Reshaping a nanobody against a DUF167 domain-containing protein

A phenylalanine on a loop of the target, a DUF167 domain-containing protein, offered an aromatic foothold amid largely polar surroundings. Nearby lay an acidic helix face and strands bearing an arginine. All structures and binding effects described here were computed, not measured.

Target sequence: MMVRNEYASQLTACVKDNRVHVKAKPNARKTAINKIEDGVVYIDVAAPPEDGKANDEIERFLSKATGKRASIKSGFTGKEKTILLS

Starting nanobody: QVQLVESGGGLVQTGGSLRLSCAASGRTFIIKAMGWFRQAPGKEREFVSSIHLYYGKTFYANSVKGRFTISRDNAKNTVYLQMNSLKAEDTAVYYCAAKDGWSGGIRLESDVDYWGQGTQVTVSS

A model of the two together, with the target as the first chain:
Amino acid sequence: MMVRNEYASQLTACVKDNRVHVKAKPNARKTAINKIEDGVVYIDVAAPPEDGKANDEIERFLSKATGKRASIKSGFTGKEKTILLS
Amino acid sequence: QVQLVESGGGLVQTGGSLRLSCAASGRTFIIKAMGWFRQAPGKEREFVSSIHLYYGKTFYANSVKGRFTISRDNAKNTVYLQMNSLKAEDTAVYYCAAKDGWSGGIRLESDVDYWGQGTQVTVSS
Repeated sequence: MMVRNEYASQLTACVKDNRVHVKAKPNARKTAINKIEDGVVYIDVAAPPEDGKANDEIERFLSKATGKRASIKSGFTGKEKTILLS
Repeated sequence: QVQLVESGGGLVQTGGSLRLSCAASGRTFIIKAMGWFRQAPGKEREFVSSIHLYYGKTFYANSVKGRFTISRDNAKNTVYLQMNSLKAEDTAVYYCAAKDGWSGGIRLESDVDYWGQGTQVTVSS
């Protein structure tokens, strides 16, 4: 598993209607879940925000972490995003 | 999987106009950019135009700037190519193209993840 096990069950608990709400912090040294609070997954993202690079990294990370296809459904230009897991 | 279906090709006289459509179906939420390439008889397929479906940024080959306009209707998962002031040089099979992923856009064949089957455009005098 590519994601550290300490968040695996908490991440699964945040999924509702095949969606998870995230808040992204770009330009991090590595991509990792920072914390999970009130059903929101806070993600440090090892990519710059411009040119869709942070979005690609978020989708890559969550796809690996969940074993599903992660796709940003809303918030594609903002830090707060809704992710569809299909 | 994404499927692309082109329509709107045909025969038109020099100076005329055509509007091509490309409808995407299947897992359409994964594609982030769409565009058009064309291949004339005996030539390599070349880039025509593209649009990012979320950011709205457009690109055009120099040979079509000012004559062709790409647009999108995200509710229909469809992009359009309005082709005005058509010339004999525009005769080609026009292929719809789509890209998975947010970063970059479509400018080269290597950017393309999904292709349509093509629609013939013939410009006669």

Numbering runs sequentially along each chain, without an antibody scheme. The nanobody's CDR1 loop lay against the target's strands, CDR2 met the target's Phe76, and CDR3 reached the helix bearing Asp56 and Glu59. Each trial modified the incumbent, the best design so far, and was judged against it.

Trial 1 changed serine 103 to arginine in CDR3. The serine hydrogen-bonded to the backbone of the target's Asp51 and, through its own backbone, to Asp56. Predicted binding was weaker, and no reliable pose emerged. Despite the acidic neighbours, a long, flexible arginine may have fitted poorly here.

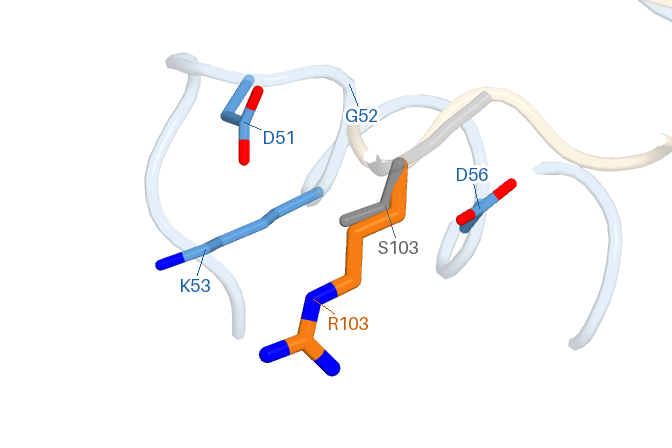
Serine 103 to arginine near the target's Asp51 and Asp56, with the old side chain gray, the new one orange and target residues blue. Here and below, any dashes link polar atoms that lie close in one sampled model; a bond that most other predictions lack is treated as absent in the text.

Trial 2 combined isoleucine 30 to serine, tyrosine 54 to lysine, aspartate 100 to glycine and serine 103 to leucine. Ile30 rested against the target's Arg69, Tyr54 against Phe76, Asp100 formed a salt bridge with Arg69, and Ser103 bonded to Asp51 and Asp56. The modelled interface deteriorated. With the placement uncertain and all three loops altered, no single swap could be blamed.

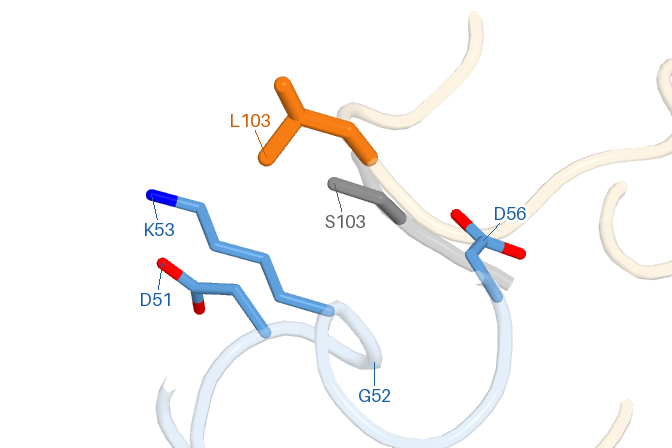
Serine 103 to leucine, overlaid on the earlier pose near the target's Asp51 and Asp56.

Trial 3 changed only isoleucine 30 to arginine, at the CDR1 position leaning on the target's Arg69. The swap was predicted to be harmful, and the nanobody could not be placed with confidence. Adding positive charge beside Arg69 may have been costly in this setting.

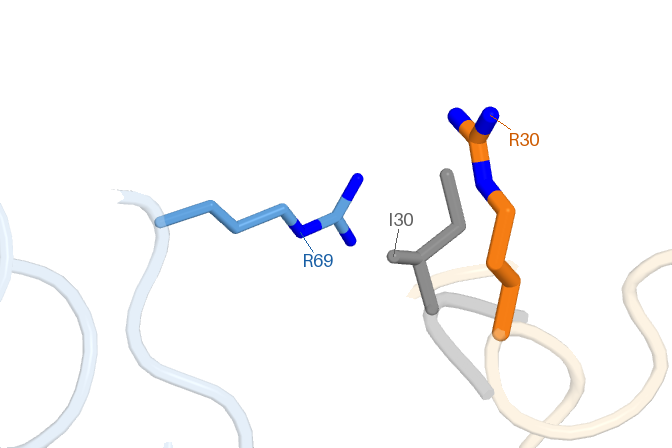
Isoleucine 30 to arginine beside the target's Arg69.

Trial 4 brought together phenylalanine 29 to asparagine, isoleucine 30 to aspartate, tryptophan 102 to threonine and serine 103 to histidine. Phe29 covered the target's Ser71, Leu84 and Ser86, Ile30 met Arg69, Trp102 spanned the helix, Ile72 and Phe76, and Ser103 bonded to Asp51 and Asp56. Predicted binding weakened, with no dependable pose. Losing so much nonpolar surface was a plausible cause.

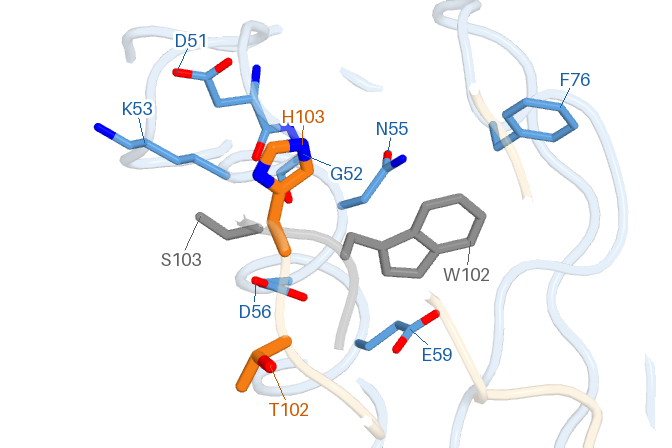
Tryptophan 102 to threonine and serine 103 to histidine, overlaid on the earlier pose near the target's Asp51, Asp56, Glu59 and Phe76.

Trial 5 tested tryptophan 102 to glutamine alone. This CDR3 tryptophan lay against the target's Gly52, Asn55, Glu59, Ile72 and Phe76, hydrogen-bonding to Glu59 and, through its backbone, to Asp56. The modelled interface deteriorated and the pose became uncertain. Glutamine can donate a hydrogen bond, but probably could not replace the broad indole surface.

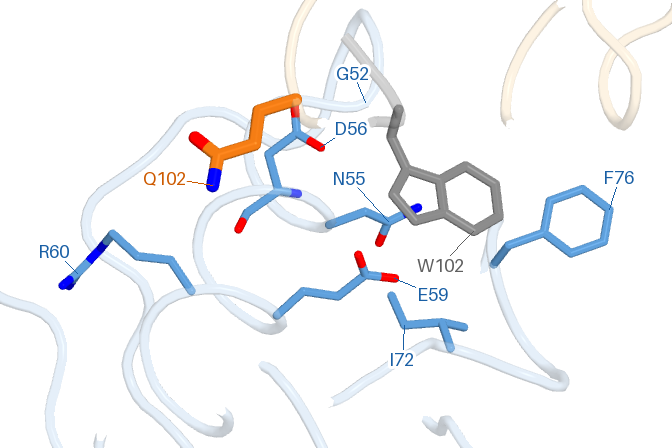
Tryptophan 102 to glutamine, overlaid on the earlier pose among the target's Asn55, Glu59, Ile72 and Phe76.

Trial 6 changed lysine 32 to arginine in CDR1, where the lysine only grazed the target's Glu59 and Ser71. Predicted binding was weaker, and no trustworthy placement was found. The charge was conserved, and the old contacts did not explain the loss.

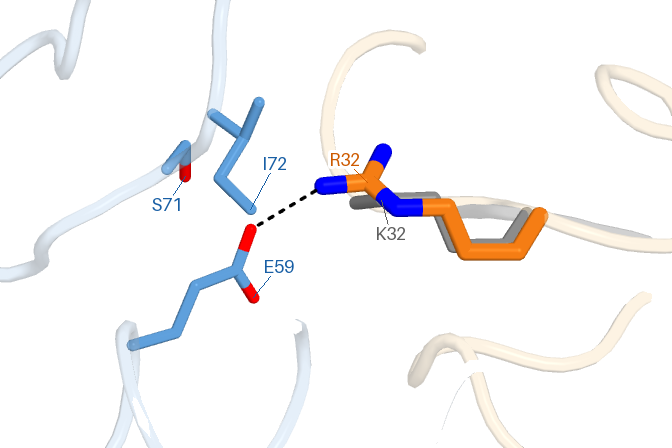
Lysine 32 to arginine near the target's Glu59 and Ser71.

Trial 7 changed glycine 101 to arginine, at a CDR3 position in faint contact with the target's Asp56. Predicted binding was much stronger, and this design became the incumbent. Arg101 itself still only brushed Asp56, but the nanobody's Trp102 now packed against that residue and Ser103 against the target's Lys53. Tyr55 lost contact with the target's Thr77, and Asp100 lost its salt bridge to Arg69. Replacing glycine may have steadied the loop, while positive charge probably suited the acidic helix.

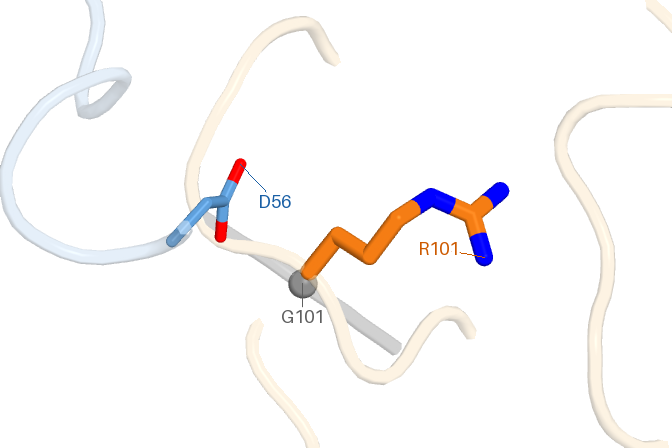
Glycine 101 to arginine near the target's Asp56.

Trial 8, with Arg101 carried forward, changed glycine 104 to leucine. This CDR3 glycine scarcely reached the target's Asp51. The swap was predicted to be harmful. Leu104 packed against Asp51 and made a backbone hydrogen bond to it, and the Asp100 salt bridge returned. However, Trp102 lost its packing against the target's Asp56, and Ser103 against Lys53. A side chain here seemed to shift the loop, so added contacts came at a price.

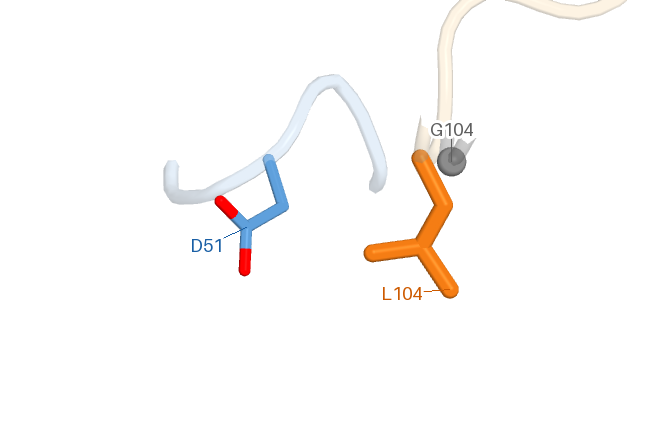
Glycine 104 to leucine beside the target's Asp51.

Trial 9 changed serine 103 to alanine. In the incumbent, the serine hydrogen-bonded to the target's Asp51, lay against Lys53 and bonded through its backbone to Asp56. The swap was predicted to be harmless but brought no gain, so serine stayed. Alanine gave up the Asp51 bonds and kept the rest, suggesting that the hydroxyl contributed little.

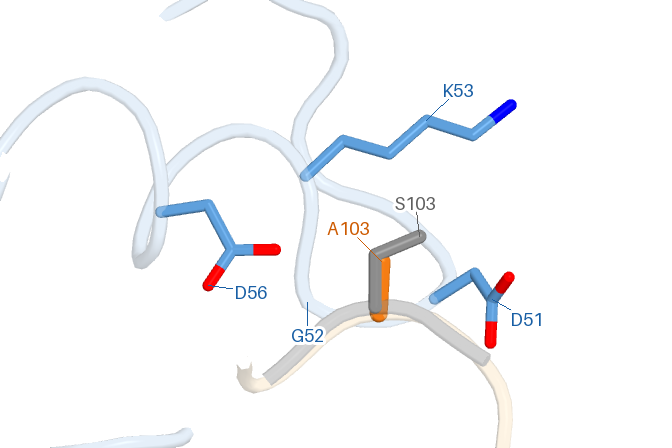
Serine 103 to alanine near the target's Asp51, Lys53 and Asp56.

Trial 10 combined arginine 27 to glutamine, isoleucine 30 to histidine, aspartate 100 to glutamate and glycine 104 to methionine. Arg27 and Ile30 rested on the target's Arg69, Asp100 made a backbone hydrogen bond with it, and Gly104 skimmed Asp51. The modelled interface deteriorated. Gln27 lost steady contact, although His30 bonded to the target's Ser71, Glu100 formed a salt bridge with Arg69 and Met104 engaged Asp51. Trp102 and Ser103 lost the same packing as with Leu104, hinting at position 104 without isolating it.

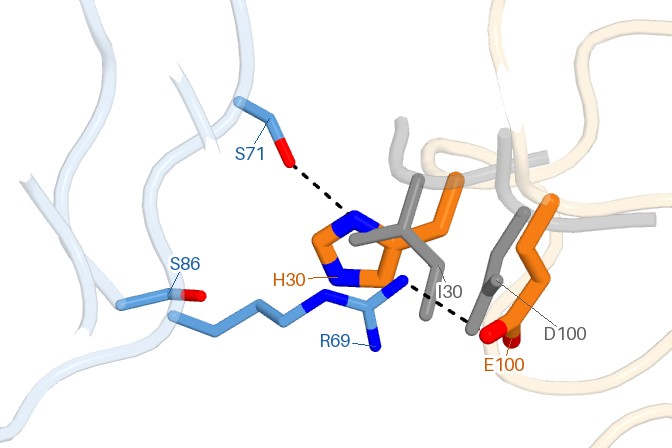
Isoleucine 30 to histidine and aspartate 100 to glutamate near the target's Arg69, Ser71 and Ser86.

Trial 11 tested serine 103 to leucine alone, again replacing the side chain that bonded to the target's Asp51 and touched Lys53. Predicted binding was far weaker. Leucine packed against both and kept the backbone bond to Asp56. Since alanine had lost the Asp51 bonds without penalty, the likelier problem was a bulky, greasy group pressed against charged residues.

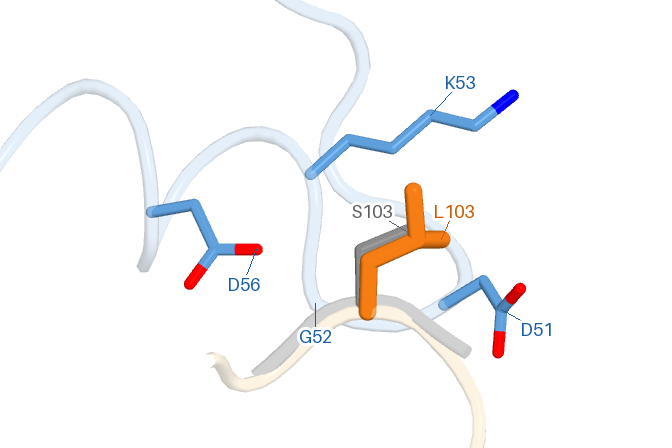
Serine 103 to leucine near the target's Asp51, Lys53 and Asp56.

Trial 12 made four swaps: alanine 33 to valine, histidine 52 to asparagine, aspartate 100 to serine and leucine 108 to serine. Of these nanobody residues, only Asp100 had a steady contact, its backbone bond to the target's Arg69. Predicted binding weakened. Ser100 only grazed Arg69, and the other three remained out of steady contact. They may have altered how the loops were supported, but the contacts left the cause open.

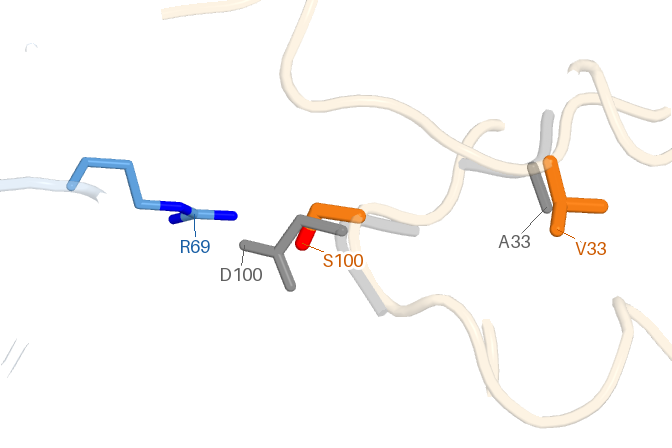
Aspartate 100 to serine and alanine 33 to valine, shown with the target's Arg69.

Trial 13 changed glycine 104 to asparagine, at the position that lightly touched the target's Asp51. The modelled interface deteriorated. Asparagine added no firm contact, and Trp102 and Ser103 again lost their packing against the target's Asp56 and Lys53. With polar and nonpolar replacements behaving alike, the loop probably depended on glycine's small size or backbone freedom.

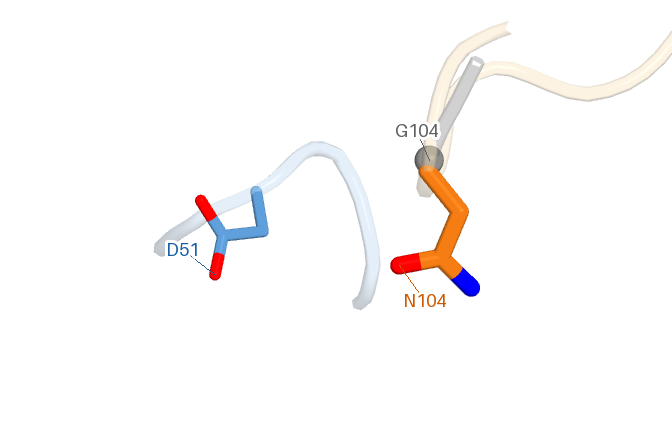
Glycine 104 to asparagine beside the target's Asp51.

Trial 14 combined phenylalanine 29 to histidine, tyrosine 54 to lysine, arginine 101 to lysine and serine 103 to alanine. Phe29 lay on the target's Leu84, Tyr54 on Phe76, Arg101 brushed Asp56, and Ser103 engaged Asp51, Lys53 and Asp56. Together the swaps were predicted to be very harmful, and no convincing pose remained. Alanine had been tolerated alone, so suspicion fell on the other three.

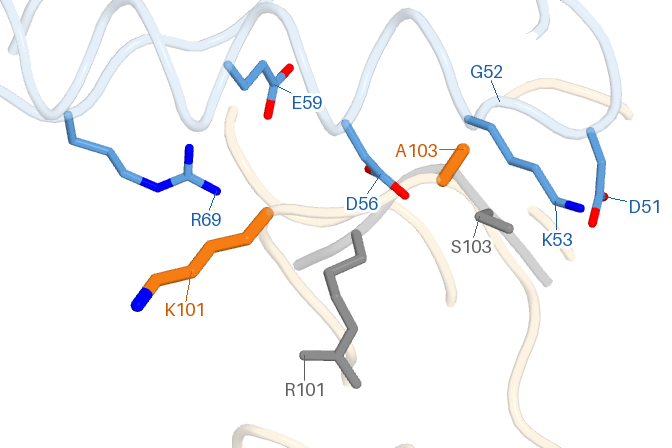
Serine 103 to alanine and arginine 101 to lysine, overlaid on the earlier pose near the target's Asp51, Asp56 and Glu59.

Trial 15 changed lysine 32 to alanine. In the incumbent, this lysine formed a salt bridge with the target's Glu59 while sitting near the similarly charged Arg69. Predicted binding became much weaker, and the placement was unreliable. The salt bridge apparently mattered more than any relief from repulsion.

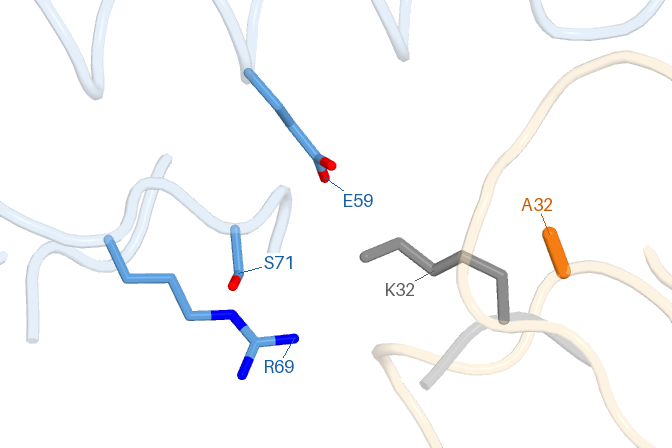
Lysine 32 to alanine near the target's Glu59 and Arg69.

Trial 16 changed tyrosine 55 to histidine in CDR2, where the tyrosine leaned on the target's Phe76. The swap was predicted to be harmful. Histidine made no lasting contact with the target, probably because its smaller, more polar ring was a poorer partner for phenylalanine.

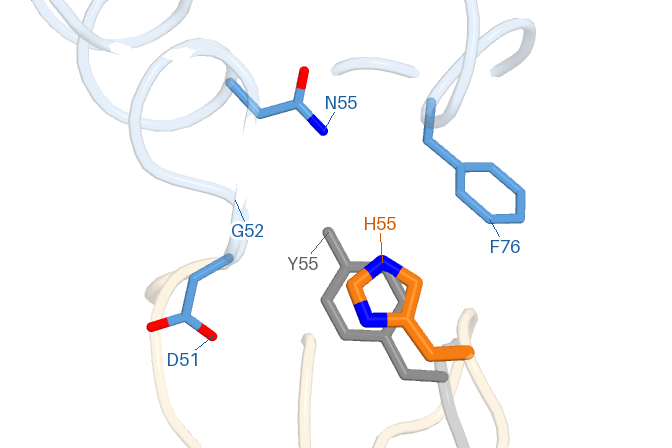
Tyrosine 55 to histidine near the target's Phe76.

Trial 17 joined tyrosine 55 to phenylalanine with aspartate 100 to glycine, arginine 101 to glycine and serine 103 to glycine. These residues touched the target's Phe76, Arg69, Asp56 and the Asp51 region, respectively. The modelled interface deteriorated sharply, leaving no credible pose. The set undid the helpful Arg101 swap and may have made CDR3 too flexible, so it revealed little about Phe55.

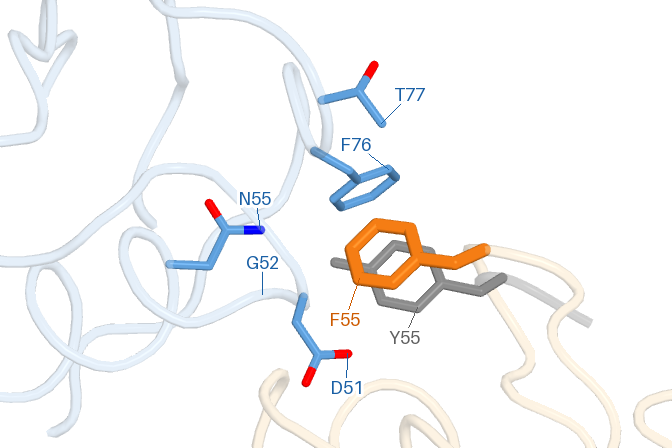
Tyrosine 55 to phenylalanine near the target's Asn55 and Phe76.

Trial 18 combined isoleucine 30 to arginine, lysine 32 to arginine, aspartate 100 to serine and serine 103 to histidine. Ile30 and Asp100 contacted the target's Arg69, Lys32 paired with Glu59, and Ser103 engaged Asp51, Lys53 and Asp56. Predicted binding was much stronger, making this the new incumbent.

Arg30 lay against the target's Arg69 despite their like charges and hydrogen-bonded to Ser86. Arg32 kept the Glu59 salt bridge without crowding Arg69, while Ser100 touched both only lightly. His103 preserved the serine's contacts and added packing against Asp51, and Arg101 now packed against Asp56. Histidine may have supplied bulk with the polarity that leucine lacked. Yet Arg30 and Arg32 had each been predicted harmful alone in the starting design, and Ser100 and His103 had appeared in losing sets. Their value probably depended on one another or on Arg101, and none could be credited individually.

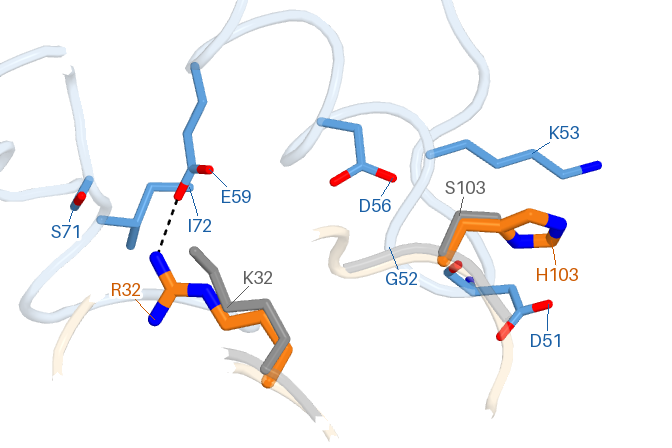
Serine 103 to histidine and lysine 32 to arginine near the target's Asp51, Lys53, Asp56 and Glu59.

The design from trial 18 was the best overall, carrying Arg30, Arg32, Ser100, Arg101 and His103. Its modelled interface was confident, and its predicted binding far stronger than at the start.

Final nanobody: QVQLVESGGGLVQTGGSLRLSCAASGRTFRIRAMGWFRQAPGKEREFVSSIHLYYGKTFYANSVKGRFTISRDNAKNTVYLQMNSLKAEDTAVYYCAAKSRWHGGIRLESDVDYWGQGTQVTVSS

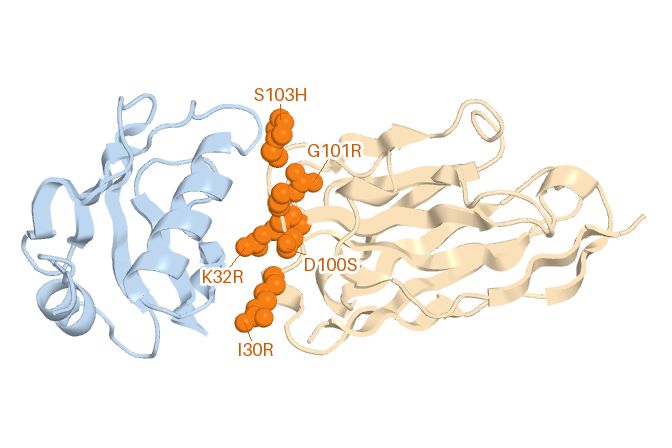
The final complex, with the target pale blue, the nanobody pale orange and side chains that differ from the start as orange spheres.

Against this target, the predictions favored an aromatic core: the nanobody's Trp102 between the helix and the target's Ile72 and Phe76, with Tyr54 and Tyr55 also on Phe76. Phe29 covered the target's Leu84, although neither it nor Tyr54 was tested alone. The acidic helix favored positive partners, with Arg101 near Asp56 and a long basic side chain at position 32 reaching Glu59. A salt bridge to the target's Arg69 appeared dispensable.

Beside the target's Asp51, the predictions favored serine or alanine at nanobody position 103, or histidine in the final combination, followed by glycine at 104. They argued against leucine or arginine at 103, added bulk at 104, smaller polar replacements for Trp102 or Tyr55, and removing the charge at 32. Arginines at 30 and 32 were favored only together, alongside Ser100, Arg101 and His103.